# Editing an antibody against a PEGA domain

Proline rings offer little to hydrogen bond with, while lysines combine a greasy stalk with a charged tip. How should an antibody cover a surface that puts both beside a tryptophan and the exposed backbone of short strands? That was the problem posed by this site on a PEGA domain-containing protein from Massilia arenosa. Every structure and every effect on binding described here was computed, and none was measured.

The target sequence, possibly a single domain of the protein: MSKGSGNAVAKSASKPVAKTGRVSLAVLPWGSVTVDGASKGVTPPLKTLNLAPGRHEIKITNPAYAPYTATVTVDEGKTVTVARNFAAPN

The starting antibody Fv: VH: QVQLVQSGAEVKKPGSSVKVSCKSSGGTFNTLAVSWVRQAPGQGLDWMGGIYPYYDYKAYAQKFQGRVTISADIFSNTAYMELNSLTSEDTAVYFCAREVFLHGSFAMDVWGQGTTVTVSS VL: QSALTQPPAVSGTPGQRVTISCSGSDSNIGDSDVNWYQQFPGTAPKLLIYSDDYRPSVVPDRFSGSKSGTSASLAISGLQSEDEAEYYCAAFDNDLREYVFGGGTQLTVL

Backbone model:
């Protein structure tokens, strides 16, 4: 188990790095992202989130369109995609 | 062709504020996204934040959160960056840059000429 | 202190090929596109490469970008004296939610 950025494991008897899964965001034209009620920024440029394993509610808003909400299950070491093309015909 | 013209150099005292302007010509501001990047003498580039007026969205680097305010006036095609509580460590050249969306990400394709801000007692 | 690591200096002679490395992490170079900027002394940076390996039409084709994993590279073939400048890589960092720049690389043409 290793995961990427910023979490480089210290050697020897250091505390374990917290395990996460990843959410990949594919939103057109753009959206403001909230995860479990906490703002995460705007996609793009935000493209990925590292989240604790378990269920998460992801809300994506764009004031020109109705809000989009997805519930995803994040598994340790895996990636789930949240995609929304707001501009596509229904 | 889009050009960005920034306000002139400023000399400031510690504890004061500075507001730098960045006027766009050759393009409409309602499609303009602007980043602010500073460069201290002999140092590298440091992203401060950006504004996307069409999205009604602003972002600030954590290092500057609470001291920087970025704004825009779409009628004058001008973006602004205000930095408060200045110290000598804020002496730098401040650049604005237009961001364009290319192949799924933003790039800073047009830069202003830079505004030198000197903070001295 | 930069999230992206570049060598502080590289050098070459006219006609040579040089490369400038940029090392990051999964949250930036791994997940986001890399841009490169060229800066001459006393001037603003200019966009040199965007989206890892795309080149604006005004940039000579002897400049090229590449990316592998969490590292990116700028290559300059047919080195010319006019290429003497500072070069910066940049990417969006998905954990910090900020754009990050490398520390810069001074290219000297001997």
């Amino acid at each position: 188990m290793s995961k990427g950025s910023g979490n480089a494991v210290a050697k020897s008897a250091s505390k374990p790095v917290a395990k996460t899964g990843r959410v990949s965001l594919a939103v057109l034209p753009w959206g403001s992202v909230t995860v479990d009620g906490a703002s995460k920024g705007v996609t793009p440029p935000l493209k990925t989130l590292n989240l604790a394993p378990g269920r998460h509610e992801i809300k994506i808003t764009n004031p020109a369109y109705a809000p989009y909400t997805a519930t995803v299950t994040v598994d340790e070491g895996k990636t789930v995609t949240v995609a929304r093309n707001f501009a596509a015909p229904n | 062709q889009v050009q960005l013209v920034q306000s002139g150099a400023e000399v400031k005292k510690p504890g004061s504020s500075v507001k730098v302007s960045c006027k766009s010509s050759g393009g409409t501001f309602n499609t303009l996204a602007v980043s602010w990047v500073r460069q201290a003498p002999g140092q590298g580039l440091d992203w401060m934040g950006g504004i996307y007026p069409y999205y009604d969205y602003k972002a600030y680097a954590q290092k500057f959160q609470g001291r920087v305010t970025i704004s825009a006036d779409i009628f004058s095609n001008t973006a602004y960056m205000e930095l408060n509580s200045l110290t000598s460590e804020d002496t730098a050249v401040y650049f604005c840059a237009r961001e364009v969306f290319l192949h799924g990400s933003f790039a800073m394709d047009v830069w202003g000429q830079g505004t030198t801000v000197t903070v001295s007692s | 202190q930069s999230a992206l690591t570049q060598p502080p200096a590289v050098s070459g002679t006219p006609g040579q090929r040089v490369t400038i490395s940029c090392s990051g992490s999964d949250s930036n170079i791994g997940d986001s596109d890399v841009n490169w900027y060229q800066q001459f002394p006393g001037t603003a940076p200019k966009l040199l490469i965007y989206s890892d390996d795309y080149r604006p039409s005004v940039v000579p084709d002897r400049f090229s970008g590449s990316k592998s994993g969490t590292s990116a590279s700028l290559a300059i073939s047919g080195l010319q004296s006019e290429d003497e400048a500072e070069y910066y890589c940049a990417a969006f960092d998905n954990d910090l939610r900020e754009y990050v720049f490398g520390g810069g690389t001074q290219l000297t043409v001997l």

Numbering runs sequentially along each chain. Antibody residues carry VH or VL, and residues without a prefix belong to the target.

At the start, VH aromatics lay against W30, V42, P44 and P45, while VL formed salt bridges with R22 and K47 and hydrogen bonds along K47, T48 and N50. In each round, a script edited the best design so far, called the baseline.

## Round 1: VH Y55R, VH Y57D and VL N94T

VH Y55 rested on W30 and VH Y57 on V42, while VL N94 hydrogen bonded to the backbone of K47 and T48. Replacing all three was predicted to impair binding severely, and the baseline stood. No reliable pose emerged. Putting charges against nonpolar side chains may have been costly, but the edits could not be judged separately.

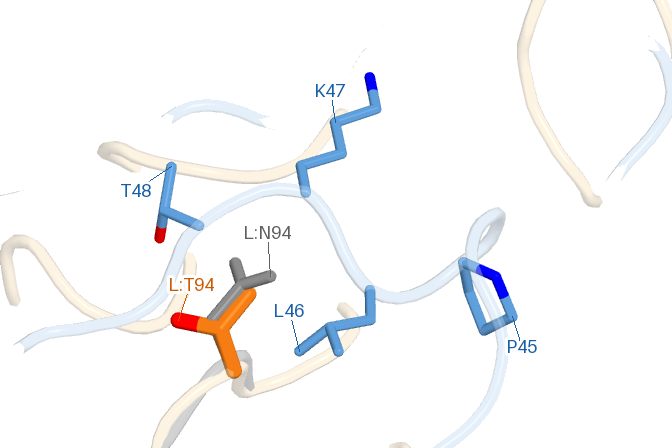
VL N94T overlaid on the earlier pose near P45, L46, K47 and T48, with the old side chain gray, the new one orange and the target blue. Here and below, any dashes link polar atoms that lie close in one sampled model; the discussion ignores those that don't recur across predictions.

## Round 2: VH Y52R, VL D26I and VL R97K

Neither VH Y52 nor VL D26 touched the target consistently, and VL R97 lay against the similarly charged K40. The combination outperformed the baseline in silico and replaced it.

VH R52 grazed W30, P44 and P45, and VL I26 brushed R22. VL K97 contacted K40 and L46 and hydrogen bonded to the K40 backbone. That bond may have helped, though no edit could claim the gain alone.

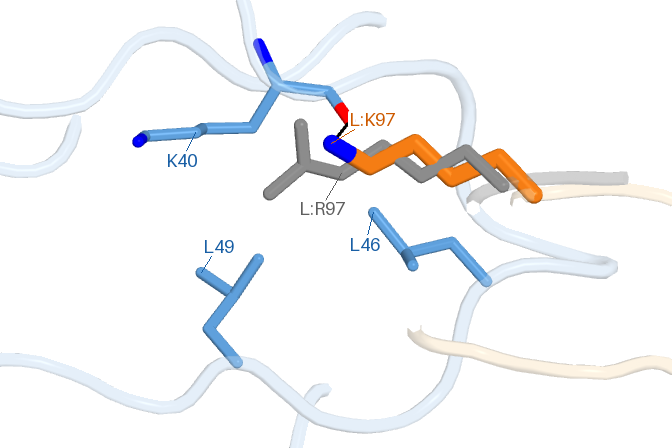
VL R97K beside K40, L46 and L49.

## Round 3: VL N94L

VL N94 sat against L46 and K47, bonding to the backbone of K47 and T48. The calculation strongly disfavored leucine, which was dropped. The complex could not be placed with confidence. Leucine is about as large as asparagine but cannot form side-chain hydrogen bonds, so it probably left backbone groups covered and unpaired.

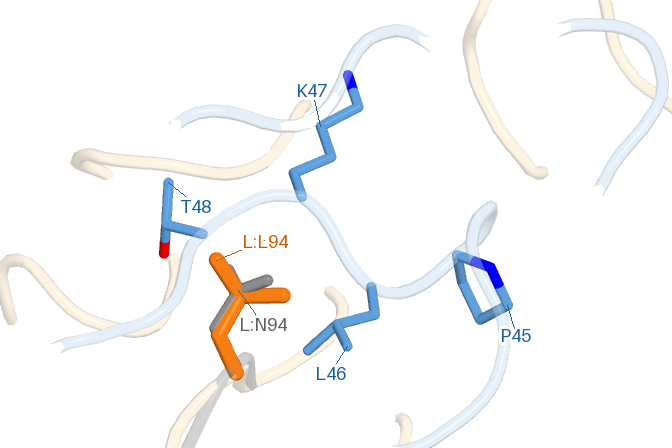
VL N94L overlaid on the earlier pose near P45, L46, K47 and T48.

## Round 4: VL K97D

VL K97 touched K40 and L46 and donated a hydrogen bond to the K40 backbone. Aspartate was predicted to be very damaging, so lysine stayed. The model found no dependable pose. An acid near K40 might seem attractive, but aspartate probably lacked the reach of lysine and could not donate to a backbone carbonyl.

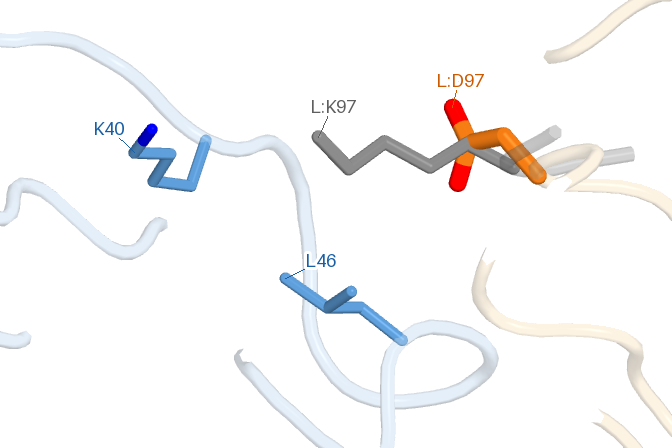
VL K97D with K40 and L46.

## Round 5: VL N94S

This edit shortened VL N94, still bonded to the K47 and T48 backbone, to serine. It was predicted to improve binding and entered the baseline.

The pose shifted, leaving VL S94 in only light contact with S39, K40 and L46. VH R52 gained V42, and VH Y55 reached N62 and A64. Meanwhile, VL D31 lost its salt bridge with R22 and VL K97 left L46. The smaller side chain seemingly let the antibody settle into a better overall fit.

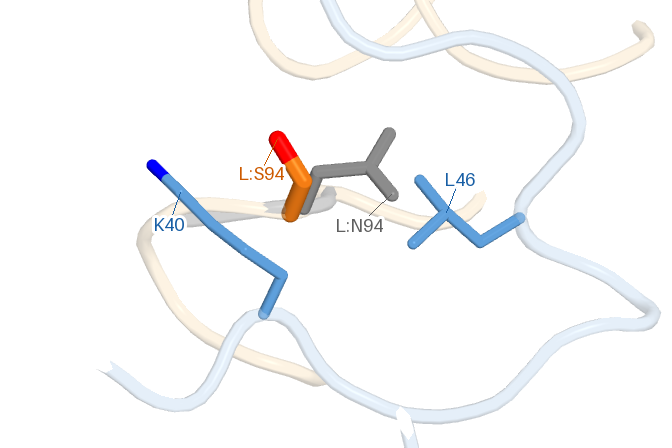
VL N94S near K40 and L46, with the old binder overlaid on the new pose.

## Round 6: VL G30E, VL S32G and VL D33F

In CDR-L1, VL G30 skimmed T48 and N50, VL S32 skimmed P45 through K47, and VL D33 formed a salt bridge with K47. This variant underperformed badly in silico and was set aside. Its pose was unresolved. Losing the salt bridge was a plausible cause, although moving a glycine could also have reshaped the loop.

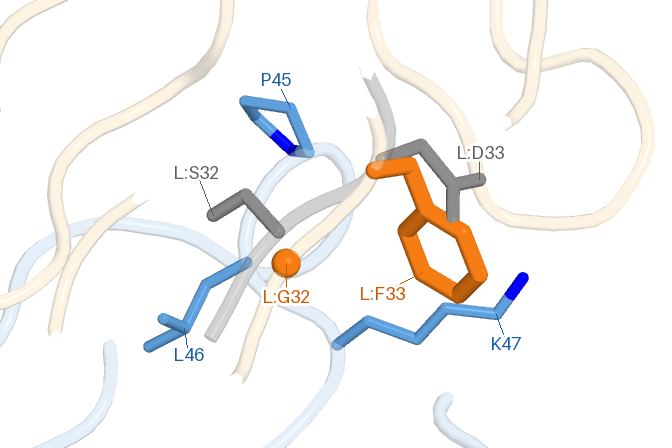
VL D33F and VL S32G overlaid on the earlier pose near P45, L46 and K47.

## Round 7: VH F101Y and VL Y99W

Both edits enlarged rings that faced prolines: VH F101 on P44 and VL Y99 on P45. The calculation favored the pair, and both were carried forward.

VH Y101 kept P44 and added L28, VL W99 stayed on P45, and the VL G30 backbone gained a hydrogen bond to R22. Aromatic faces pair well with proline rings, so broader coverage may explain the shared gain.

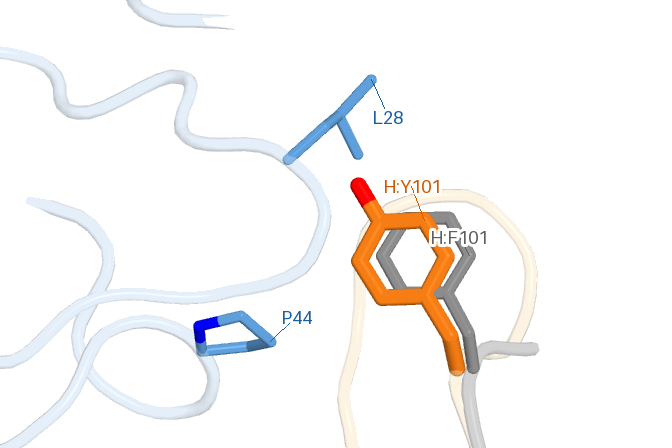
VH F101Y next to L28 and P44.

## Round 8: VH L32F and VH R52N

VH L32 lightly touched P29, W30 and P44. VH R52 by now lay across W30 and V42 and hydrogen bonded to the P44 backbone. A large loss of binding was predicted, and neither edit was kept. No trustworthy pose was found. Asparagine may have been too short to replace arginine, or phenylalanine too bulky for its spot.

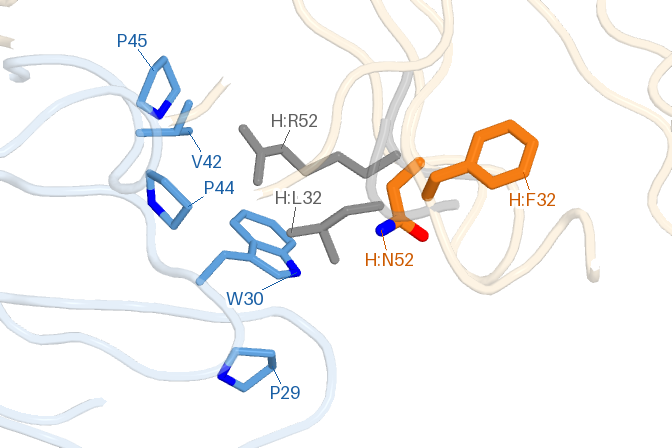
VH R52N and VH L32F overlaid on the earlier pose near P29, W30, V42, P44 and P45.

## Round 9: VH R52Y

The original tyrosine returned in place of VH R52, which spanned W30, V42 and the P44 backbone. The reversion was heavily disfavored by the calculation, and arginine remained. Although the variant gave no clear pose, it isolated this position's importance. A rigid ring probably could not both cover the nonpolar residues and reach the backbone, as flexible arginine did.

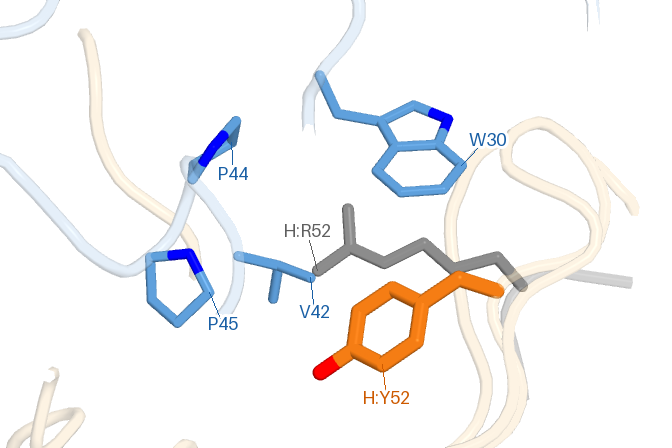
VH R52Y overlaid on the earlier pose near W30, V42, P44 and P45.

## Round 10: VL D31H and VL K97D

VL D31 paired backbone to backbone with K47 and T48 and hydrogen bonded to both the backbone and side chain of N50. VL K97 lay along S39, K40 and G41. Together the edits were predicted to impair binding greatly and were discarded.

VL H31 kept the backbone bonds and touched L46, T48 and L49, but lost the N50 side chain. VL D97 only grazed G41 and V42, and VL S94 parted from K40. Since VL K97D had already fared poorly alone, histidine's effect remained uncertain.

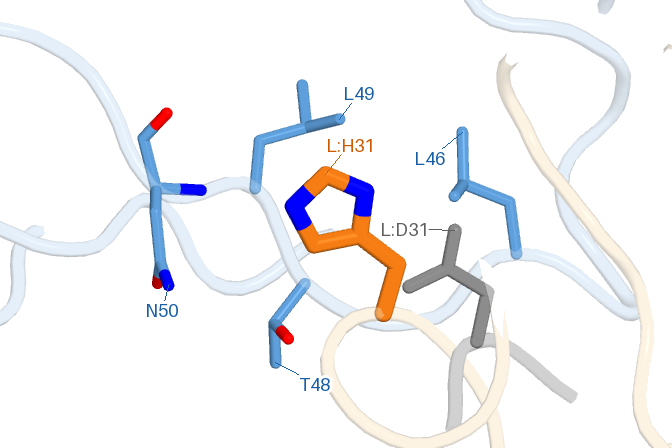
VL D31H among L46, T48, L49 and N50.

## Round 11: VH R52F, VL S94W and VL W99L

VH R52 contacted W30, V42 and the P44 backbone, VL S94 touched K40, and VL W99 covered P45. In silico, the trio fell far below the baseline, which was retained. The docking was too uncertain to interpret. Phenylalanine could not supply arginine's hydrogen bond, tryptophan may have crowded the serine's place, and leucine removed an aromatic face, so any could have contributed.

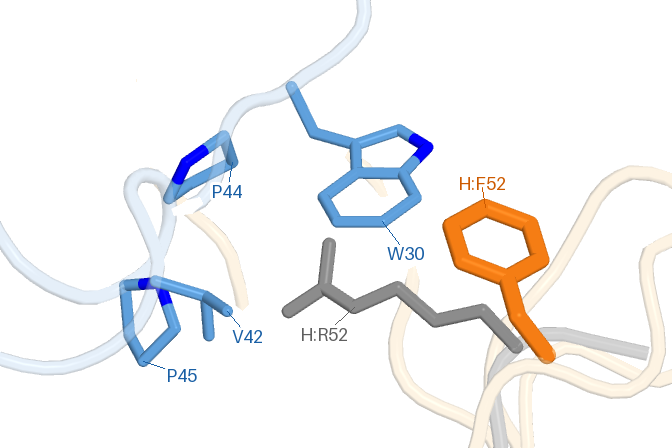
VH R52F overlaid on the earlier pose near W30, V42, P44 and P45.

## Round 12: VH S105G

VH S105, in CDR-H3, had no lasting contact with the target. Glycine was predicted to be advantageous and joined the baseline. It made no lasting contact either, so contacts did not explain the gain. Its backbone freedom may have helped position the neighboring VH F106 against P44 and P45.

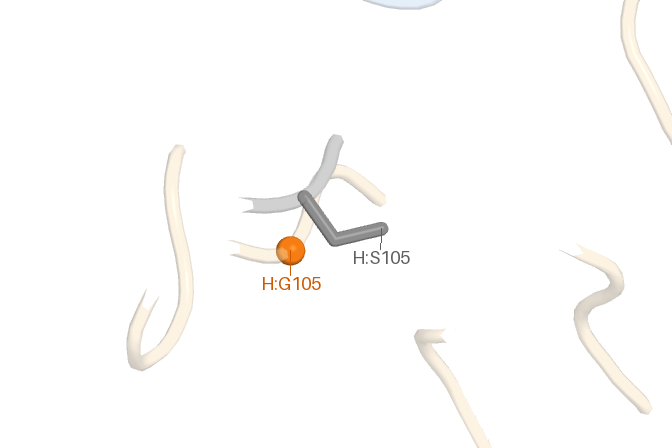
VH S105G, with no target residue close enough to draw.

## Round 13: VH Y57N

VH Y57 leaned on W30 and V42 and hydrogen bonded to the target's S32. Asparagine underperformed by a wide margin in silico and was not adopted.

VH N57 kept only W30. Farther away, VL D31 lost its bond to the N50 backbone and VL S94 lost K40. Tyrosine apparently supplied both a broad ring and a far-reaching hydroxyl, which a short amide could not replace.

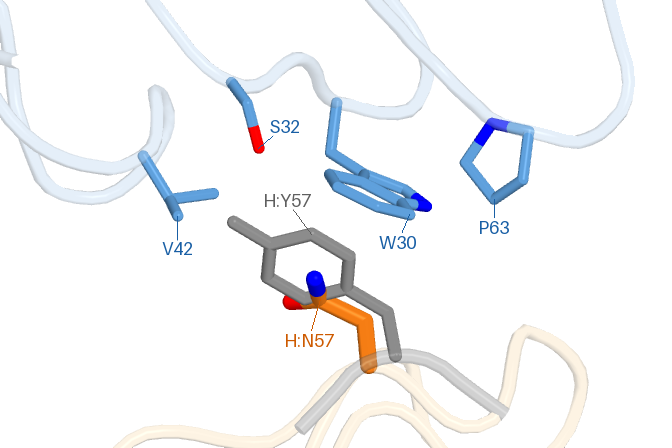
VH Y57N with the target's W30, S32, V42 and P63.

## Round 14: VL D33K

VL D33 lay against K47 in a salt bridge. Reversing its charge was predicted to be highly damaging, and aspartate was kept. No credible pose formed. An attraction had probably become a repulsion, consistent with round 6, where this acid was also removed.

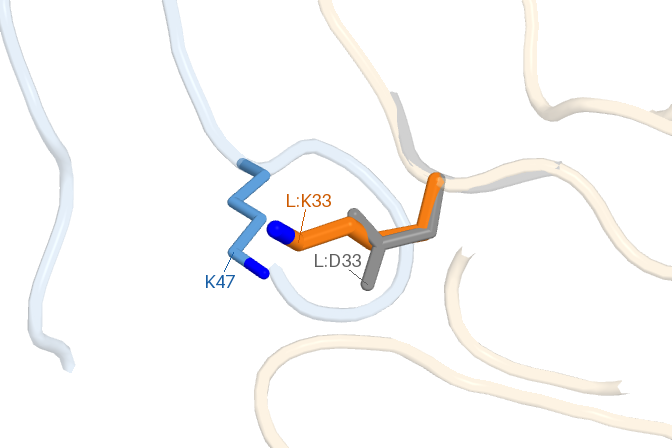
VL D33K overlaid on the earlier pose near K47.

## Round 15: VL S94N

VL S94, which touched K40, reverted to the starting asparagine. The calculation came down strongly against the edit, leaving serine in place.

The pose shifted as VL N94 regained its bonds to the K47 and T48 backbone. VL D31 added a bond to T48 and VH Y55 touched P63, but VH L32 lost W30 and P44, and VH Y55 lost N62. Asparagine's local hydrogen bonds seemed to come at the expense of the VH fit.

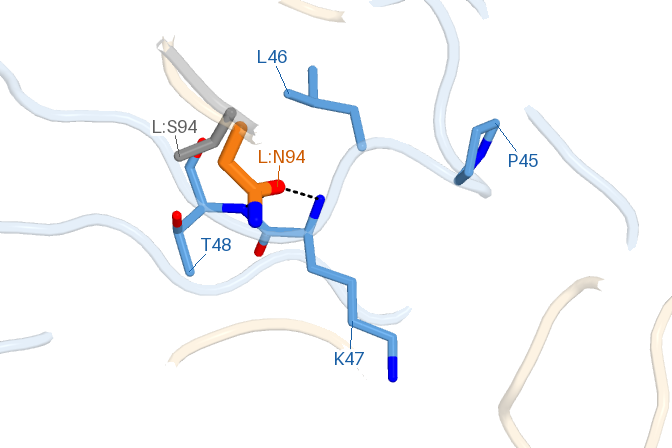
VL S94N near P45, L46, K47 and T48, with the old binder overlaid on the new pose.

## Round 16: VH R52Y

Tyrosine was tried again, now with VH G105 present, while VH R52 still held W30, V42 and the P44 backbone. It was predicted to impair binding sharply, so the baseline was unchanged. As in round 9, the pose was indeterminate, suggesting that arginine's reach still mattered.

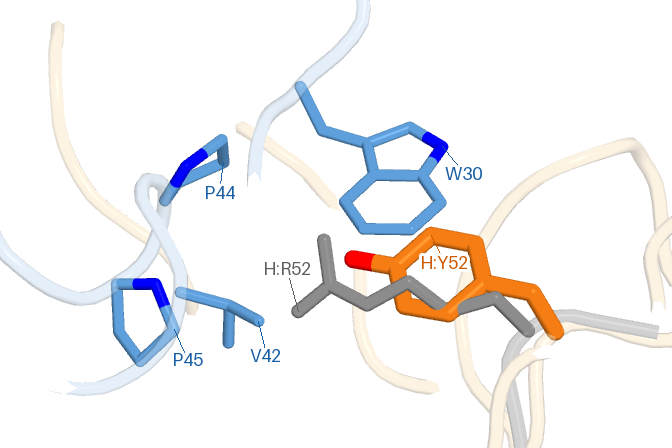
VH R52Y superimposed on the earlier pose beside W30, V42, P44 and P45.

## Round 17: VL G30A, VL D31S and VL F92Q

The VL G30 backbone bonded to R22, VL D31 bonded to K47, T48 and N50, and VL F92 nestled against G41, P45 and L46. The set was strongly disfavored by the calculation and left behind. Without a reliable pose, the cause stayed open: the edits may have disturbed the strand pairing, weakened the nonpolar contact, or both.

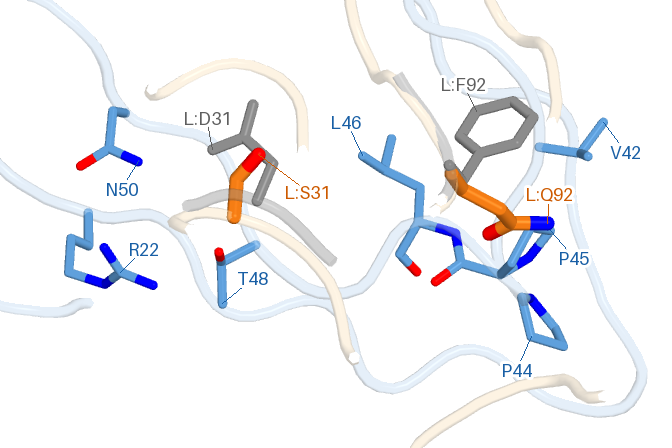
VL D31S and VL F92Q overlaid on the earlier pose near R22, P45, L46, T48 and N50.

## Round 18: VH L32P, VH Y55D and VL S32D

VH L32 touched W30 and P44, VH Y55 covered W30, N62 and A64, and VL S32 brushed P45 through K47. The variant did far worse in silico, and the baseline held. No convincing pose was obtained. Stripping cover from W30 was a likely cost, though proline could also have distorted CDR-H1.

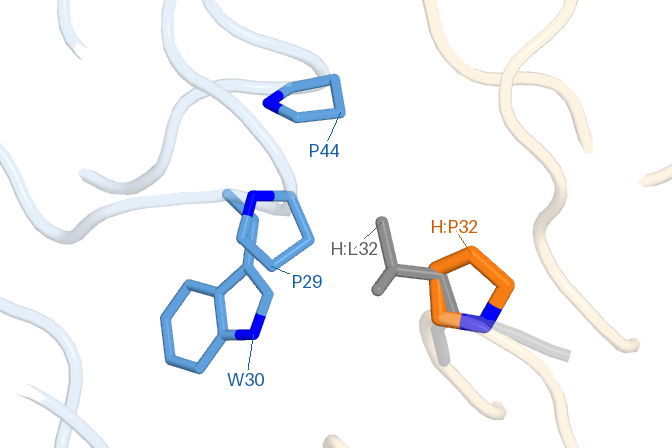
VH L32P overlaid on the earlier pose near P29, W30 and P44.

## The final design

The best design was the baseline from round 12, carrying VH Y52R, VH F101Y, VH S105G, VL D26I, VL N94S, VL R97K and VL Y99W. It was predicted to bind far better than the start, with a confidently modelled interface.

Its sequence: VH: QVQLVQSGAEVKKPGSSVKVSCKSSGGTFNTLAVSWVRQAPGQGLDWMGGIRPYYDYKAYAQKFQGRVTISADIFSNTAYMELNSLTSEDTAVYFCAREVYLHGGFAMDVWGQGTTVTVSS VL: QSALTQPPAVSGTPGQRVTISCSGSISNIGDSDVNWYQQFPGTAPKLLIYSDDYRPSVVPDRFSGSKSGTSASLAISGLQSEDEAEYYCAAFDSDLKEWVFGGGTQLTVL

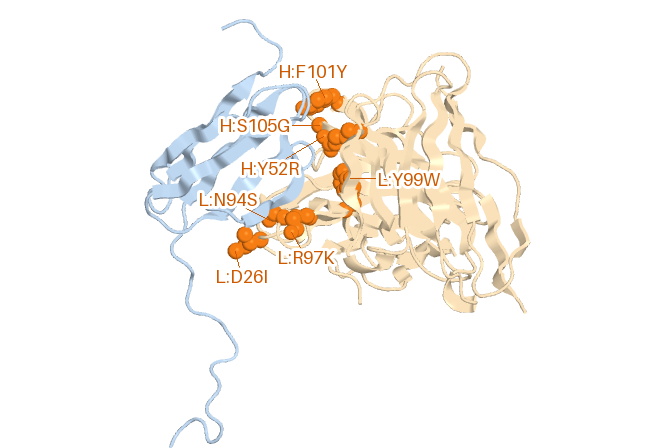
The final complex, with the target pale blue, the binder pale orange and side chains that differ from the start as orange spheres.

## What this target wants from a binder

The predictions favored broad coverage of W30, V42, P44 and P45. VH L32, VH Y55 and VH Y57 surrounded W30, while aromatics at VH 101, VH 106, VL 92 and VL 99 covered the prolines. Single edits supported tyrosine at VH 57 and arginine at VH 52, each combining nonpolar contact with a hydrogen bond. Evidence for the others came from grouped edits or modelled contacts alone.

On the polar side, the calculation favored an acid at VL 33 facing K47 and the long lysine at VL 97 beside K40, whose charge was met by VL D95. VL G30 and VL D31 supplied hydrogen bonds to R22 and the stretch from K47 to N50. Small residues were preferred in two places: serine at VL 94 and glycine at VH 105.

The predictions argued against a positive charge at VL 33, aspartate at VL 97, a ring at VH 52, a short side chain at VH 57 and anything larger than serine among the residues tried at VL 94, even when it offered extra hydrogen bonds.